Researcher: The target is an excisionase family DNA-binding protein from Microbacteriaceae, possibly just one domain of it. The site spans helices, strands and loops, mixing basic side chains with nonpolar patches.

The target sequence is MISTLEEARRSPVATLTLKEAGQILGINPRTVSGAIAAGEVPAVRFGRRVLIPRERFIAMLDGRTAVTR

The starting minibinder, 82 residues long, is SDEAFDEALDLAEKIFGPENAIEAQAVAEIVFDKVEKAIENGKSVEEAEESVEEEGFSPETVKKAKKLVKKVAKKILKRRAS

Modelled complex:
Amino acid sequence: MISTLEEARRSPVATLTLKEAGQILGINPRTVSGAIAAGEVPAVRFGRRVLIPRERFIAMLDGRTAVTR
Amino acid sequence: SDEAFDEALDLAEKIFGPENAIEAQAVAEIVFDKVEKAIENGKSVEEAEESVEEEGFSPETVKKAKKLVKKVAKKILKRRAS
Repeated sequence: MISTLEEARRSPVATLTLKEAGQILGINPRTVSGAIAAGEVPAVRFGRRVLIPRERFIAMLDGRTAVTR
Repeated sequence: SDEAFDEALDLAEKIFGPENAIEAQAVAEIVFDKVEKAIENGKSVEEAEESVEEEGFSPETVKKAKKLVKKVAKKILKRRAS
């Protein structure tokens, strides 16, 4: 399970779960869901699930990419 | 596993409503992990329910999350028994 930004940088998986993003941000995953709905955190839908694109999420935290609206 | 989580997500969406699907997924991720860990470590479903109170949810969300814990635990235990 990914719980730190460094773990996210090293991960071979292209996406993060809401729980993983919450751990990285230091906030509850439910708060992450609200941020996704508000367009503040990048998200993609795969079937029934909403996932967070890892590289875009990291770039956002590094200040390299703003969330697009 | 993906099938077990999809069932948990279905249950969560029913409890939270279709307009709250992203919130339902966030809670389902938390609940599924707590239930799996409780079963894996030989702990009770009640202990998993109590751990939901530690997540900082509103009282309404705690109530919904505890309901989800019970339903998810029943599904996981039934699958492992078969």

Modeller: Every structure and binding outcome here is a model's prediction, not a measurement. Binder helix 1 lies against target R48 and R49, while helix 2 crosses target L18, K19, P29, R30, S33 and V50.

Researcher: Binder I22 rests on target S33, E23 packs and pairs with target R30, and V27 has no steady contact. Do you estimate that I22L, E23D and V27I strengthen, weaken or preserve binding?

Modeller: They greatly strengthen it, by this estimate, and this becomes the parent sequence. L22 also reaches target I36, A37 and V50, D23 keeps the salt bridge but not the packing, and I27 now lies against R30. Broader nonpolar contact probably helps, though no substitution can be credited alone.

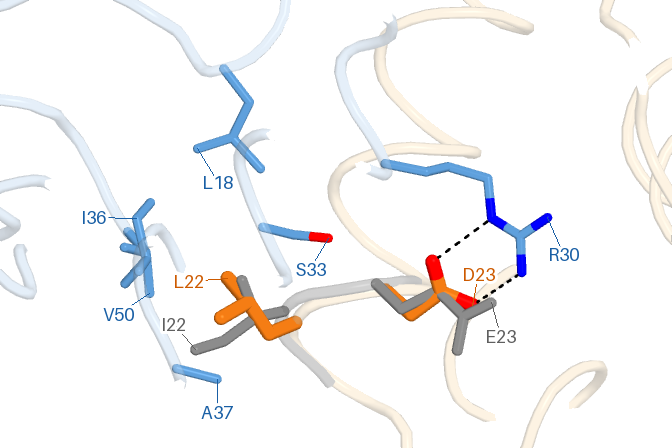
I22L and E23D near target R30, S33, I36, A37 and V50, with old side chains gray, new ones orange and target residues blue. Dashes in these pictures mark polar contacts in a single prediction; the text follows the consensus of the predictions, so the two can differ.

Researcher: Binder A26 sits on target P29 and R30, E29 hydrogen-bonds to the backbone of target L18 and K19, and T61 grazes R30. Is A26L, E29F, T61S a gain-of-binding variant?

Modeller: No, it is predicted to lose binding badly, with no reliable docking. Phenylalanine cannot accept those hydrogen bonds, and leucine may crowd alanine's spot.

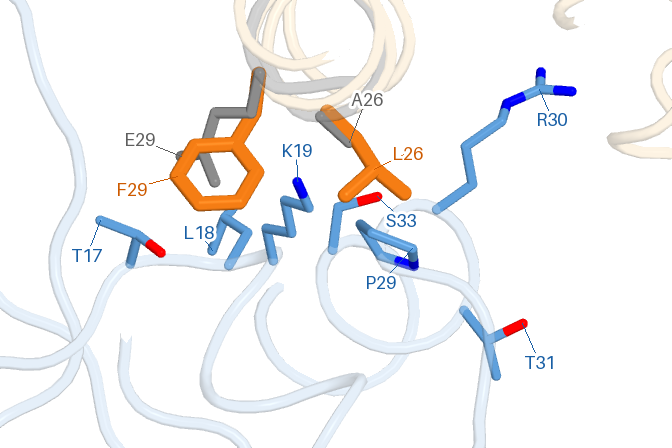
E29F and A26L, laid onto the parent's pose, near target L18, K19, P29 and R30.

Researcher: Binder D6 forms a salt bridge with target R49, and E55 hydrogen-bonds to target N28. What are D6R and E55H likely to do to binding?

Modeller: Likely diminish it sharply; the model finds no convincing complex. Arginine facing R49 would turn attraction into repulsion, though E55H may contribute.

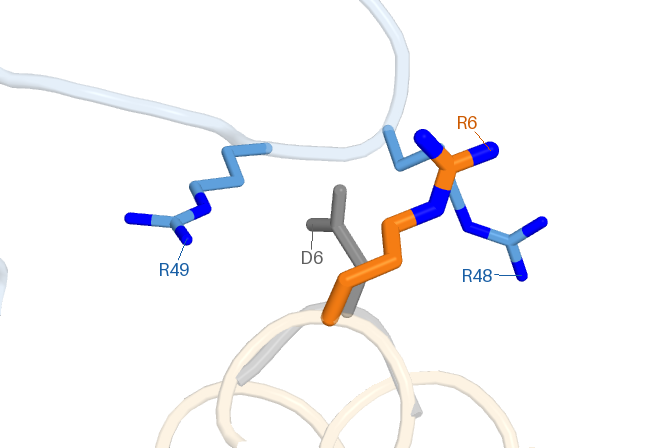
D6R, laid onto the parent's pose, near target R48 and R49.

Researcher: Binder E29 meets the target's L18 and K19 backbone, I30 touches target P29, and E55 bonds to N28. How does E29R, I30K, E55L compare with the parent sequence in affinity?

Modeller: Its predicted affinity falls far short, and its placement is uncertain. Adding positive charges near target K19 while removing hydrogen-bond acceptors plausibly explains that.

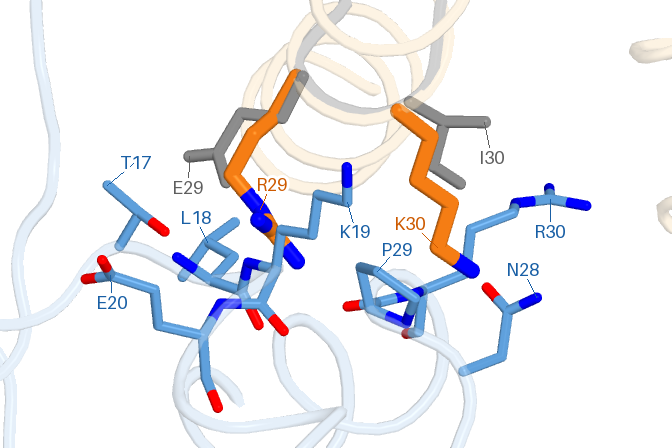
E29R and I30K, laid onto the parent's pose, near target L18, K19 and P29.

Researcher: Binder L9 leans on target R48, and E29 holds the L18 and K19 backbone. Would L9Y with E29T strengthen, weaken or preserve binding?

Modeller: Weaken it greatly, by this estimate, leaving no dependable pose. Threonine may be too short to reach the backbone, or tyrosine too bulky beside R48.

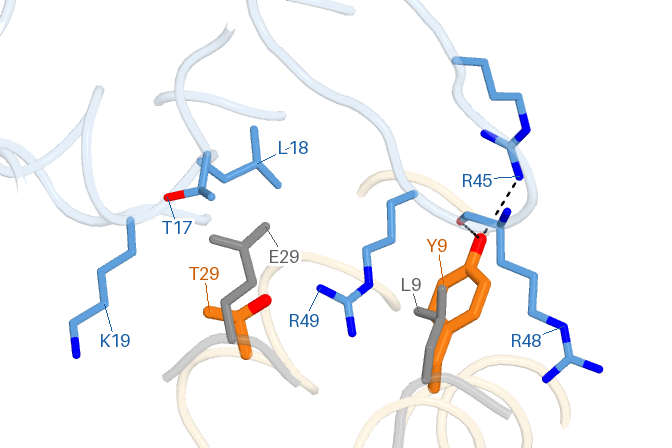
E29T and L9Y near target L18, K19, R48 and R49.

Researcher: Binder A26 contacts target P29 and R30, and loop residue F57 packs against R30. Does A26F with F57L gain binding?

Modeller: No, the prediction is a heavy loss, without a settled binding mode. As with A26L, position 26 may lack room, but losing the ring against R30 could also matter.

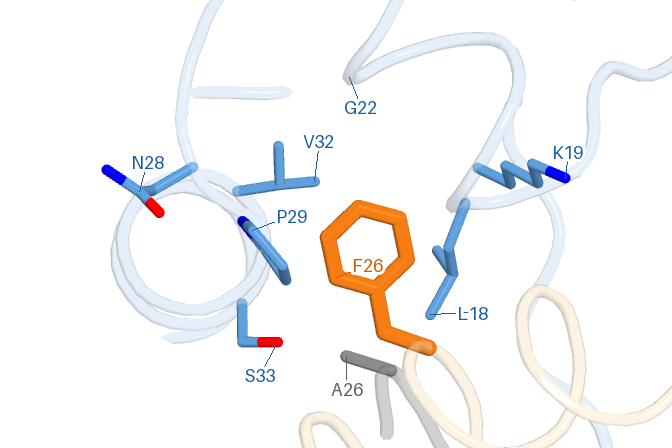
A26F near target L18, P29, V32 and S33.

Researcher: Binder D23 pairs with target R30, and E29 bonds to the L18 and K19 backbone. What are D23E and E29M likely to do?

Modeller: Likely diminish binding severely, with no trustworthy arrangement. D23E keeps its charge, so I suspect methionine, which has roughly glutamate's reach but no carboxylate.

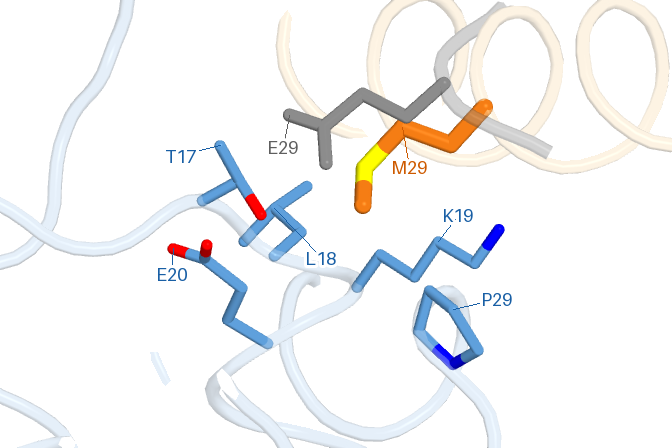
E29M near target T17, L18 and K19.

Researcher: How does D23E with E54K compare with the parent sequence? Binder D23 pairs with target R30, while E54 has no stable contact.

Modeller: It matches closely in predicted affinity, so the parent stays. E23 pairs and packs with R30, K54 makes no steady contact, and binder I27 and D2 lose their packing on target R30 and R49. Tolerating D23E here points to E29M in the previous variant.

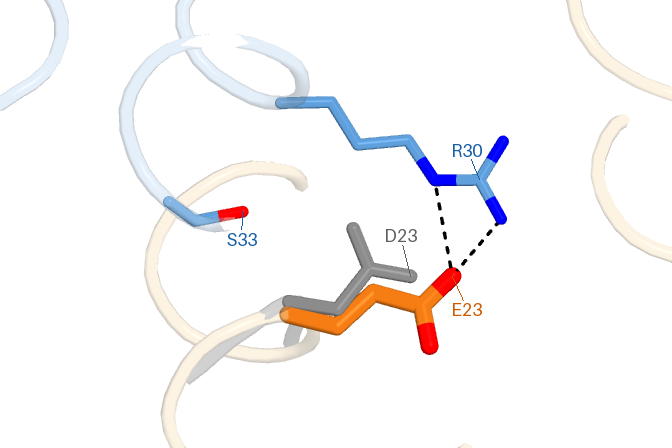
D23E near target R30 and S33.

Researcher: Binder E13 forms a salt bridge with target R48, as D23 does with R30. Would E13Y with D23E strengthen, weaken or preserve binding?

Modeller: Preserve it, by this estimate, and neither is kept. Y13 packs against R48 and hydrogen-bonds to its backbone, perhaps offsetting the lost salt bridge. E23 still pairs with R30, while I27 and D2 again lose packing.

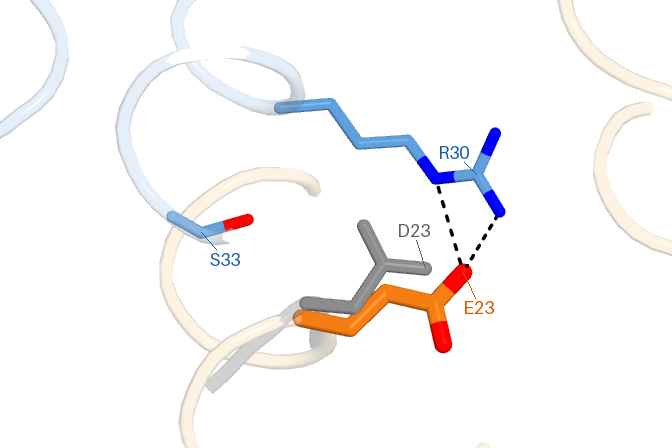
D23E beside target R30 and S33.

Researcher: Binder A28 in helix 2 and K70 in helix 4 make no steady target contact. Is A28L with K70R a gain-of-binding variant?

Modeller: Yes, it gains predicted binding and becomes the parent sequence. Neither new residue engages the target. Binder L9 picks up target R49, while D2's packing there and E55's bond to N28 disappear. These contacts don't explain the gain; firmer packing within the binder might.

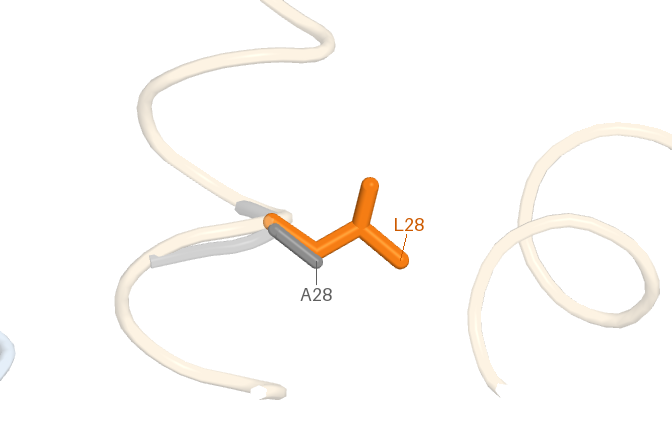
A28L, with no target residue close enough to draw.

Researcher: Binder V62, in helix 4, has no lasting target contact. What's V62L likely to do to binding?

Modeller: Likely enhance it, so it joins the parent sequence. The contacts are unchanged and offer no explanation. Leucine favors helices more than valine does and may steady the fold.

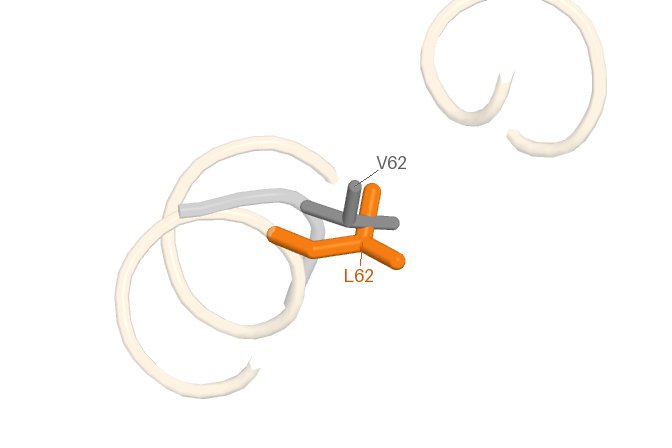
V62L, with no target residue near enough to show.

Researcher: Binder D33 packs and pairs with target K19. How does D33E compare with the parent sequence in affinity?

Modeller: The two are predicted to match closely, so D33 stays. E33 loses the packing but retains the salt bridge, suggesting that charge matters more than length here.

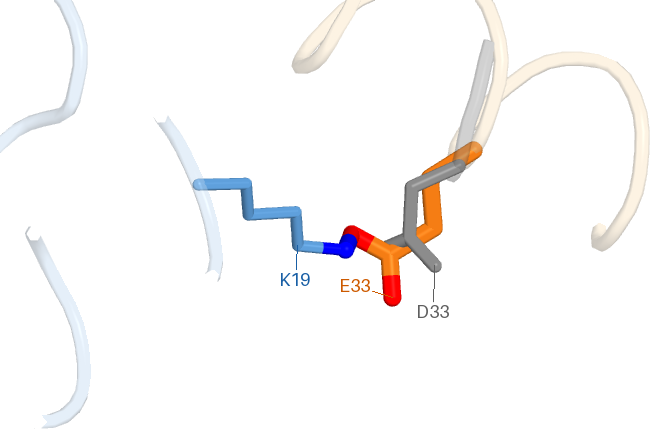
D33E beside target K19.

Researcher: Binder D2 makes a salt bridge and a backbone hydrogen bond with target R49, and E29 bonds and packs with L18 and K19. Would D2R with E29R strengthen, weaken or preserve binding?

Modeller: Weaken it drastically, by this estimate, with no credible docking. Both substitutions reverse a charge beside a basic target residue, so repulsion is a plausible cause.

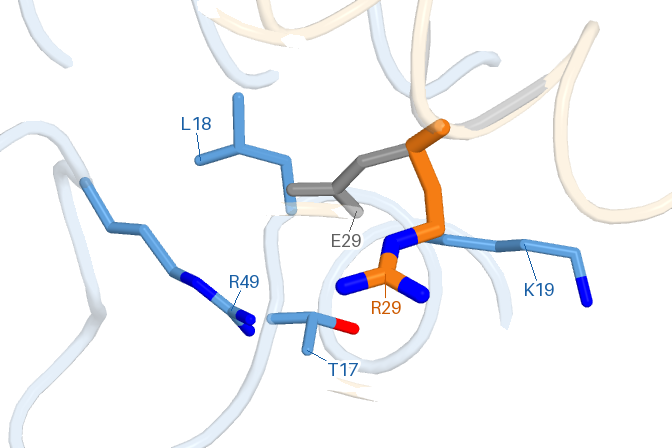
E29R, laid onto the parent's pose, near target L18, K19 and R49.

Researcher: Binder D23 pairs with target R30, and E29 grips the L18 and K19 backbone. Does D23N with E29Q gain binding?

Modeller: No, it suffers a large predicted loss and has no reliable pose. Amides keep nearly the same shape but drop the charge, so at least one of these carboxylates seems necessary.

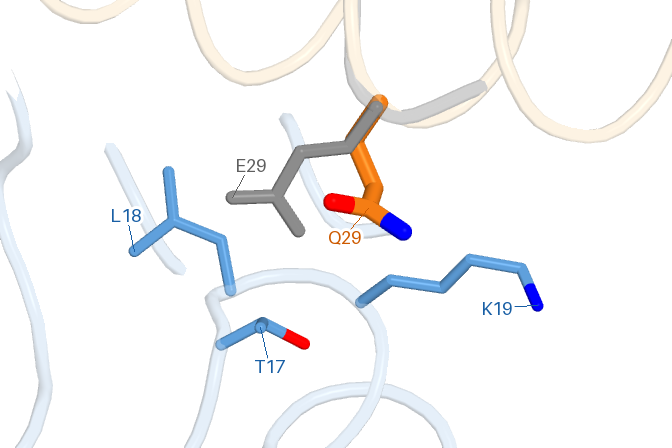
E29Q, laid onto the parent's pose, near target T17, L18 and K19.

Researcher: Binder E55, in helix 3, now only brushes target N28. What's E55K likely to do to binding?

Modeller: Likely nothing, and it isn't kept. K55 has no steady contact, while binder E54 bonds to N28 and I30 gains target R30, perhaps compensating. This tolerance suggests the earlier E55H and E55L variants suffered mainly from their other substitutions.

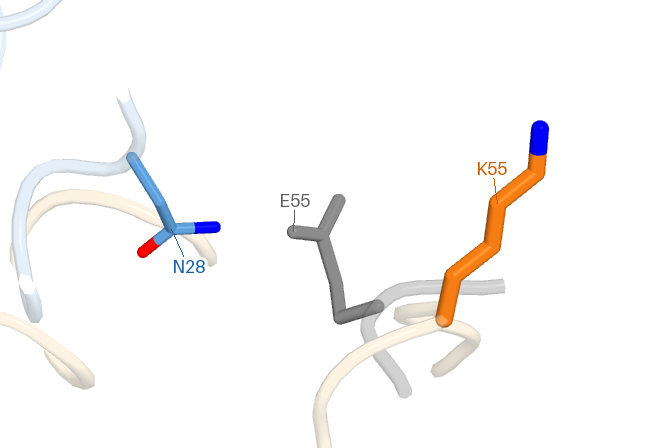
E55K near target N28.

Researcher: Binder D10 packs and pairs with target R48, and R79 has no steady contact. How does D10A with R79K compare with the parent sequence?

Modeller: It outperforms it in predicted affinity, and both are kept. A10 still touches R48 without the salt bridge, and K79 stays off the interface. The contacts don't explain the gain. Alanine may stabilize helix 1 while binder E13 pairs with R48, but neither substitution is isolated.

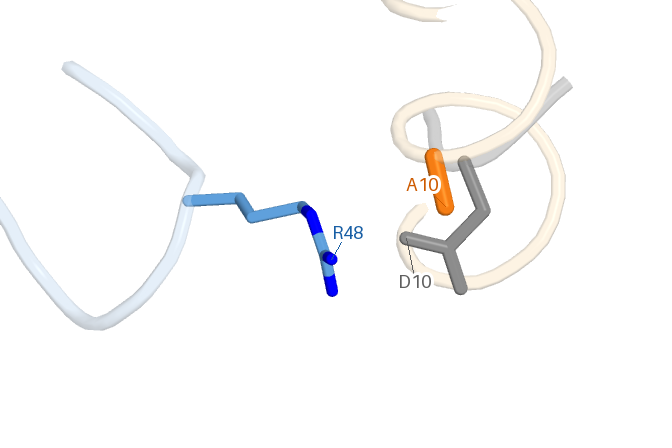
D10A beside target R48.

Researcher: Which design comes out best overall?

Modeller: That one, carrying D10A, I22L, E23D, V27I, A28L, V62L, K70R and R79K. It is predicted to bind far better than the start, with a confidently modelled interface.

Its sequence is SDEAFDEALALAEKIFGPENALDAQAILEIVFDKVEKAIENGKSVEEAEESVEEEGFSPETLKKAKKLVRKVAKKILKKRAS

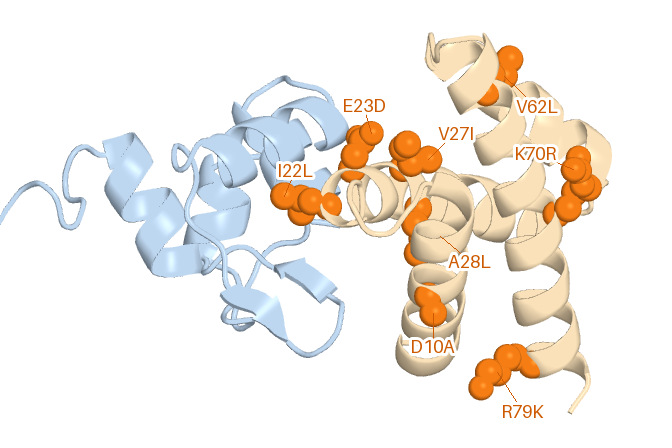
The final complex, with the target pale blue, the binder pale orange and side chains that differ from the start as orange spheres.

Researcher: What does this target want from a binder?

Modeller: The predictions favor acids facing its basic residues: binder D2 and D6 at target R49, and either aspartate or glutamate at 23 for R30 and at 33 for K19. Target R48 accepts glutamate or tyrosine at 13 and needs no acid at 10. Binder E29 appears central, its carboxylate probably accepting hydrogen bonds from the L18 and K19 backbone. Every variant replacing it fares far worse, though each carries other substitutions.

The favored design also keeps Q25 bonded to target V50's backbone, a small A26 against P29, and nonpolar packing: F5 and L9 along R49, L22 on I36 and V50, I27 and F57 on R30, and I30 on P29. Leucines at 28 and 62 may support the fold. The predictions argue against replacing E29, adding bulk at 26, or placing positive charges opposite target K19 and R49.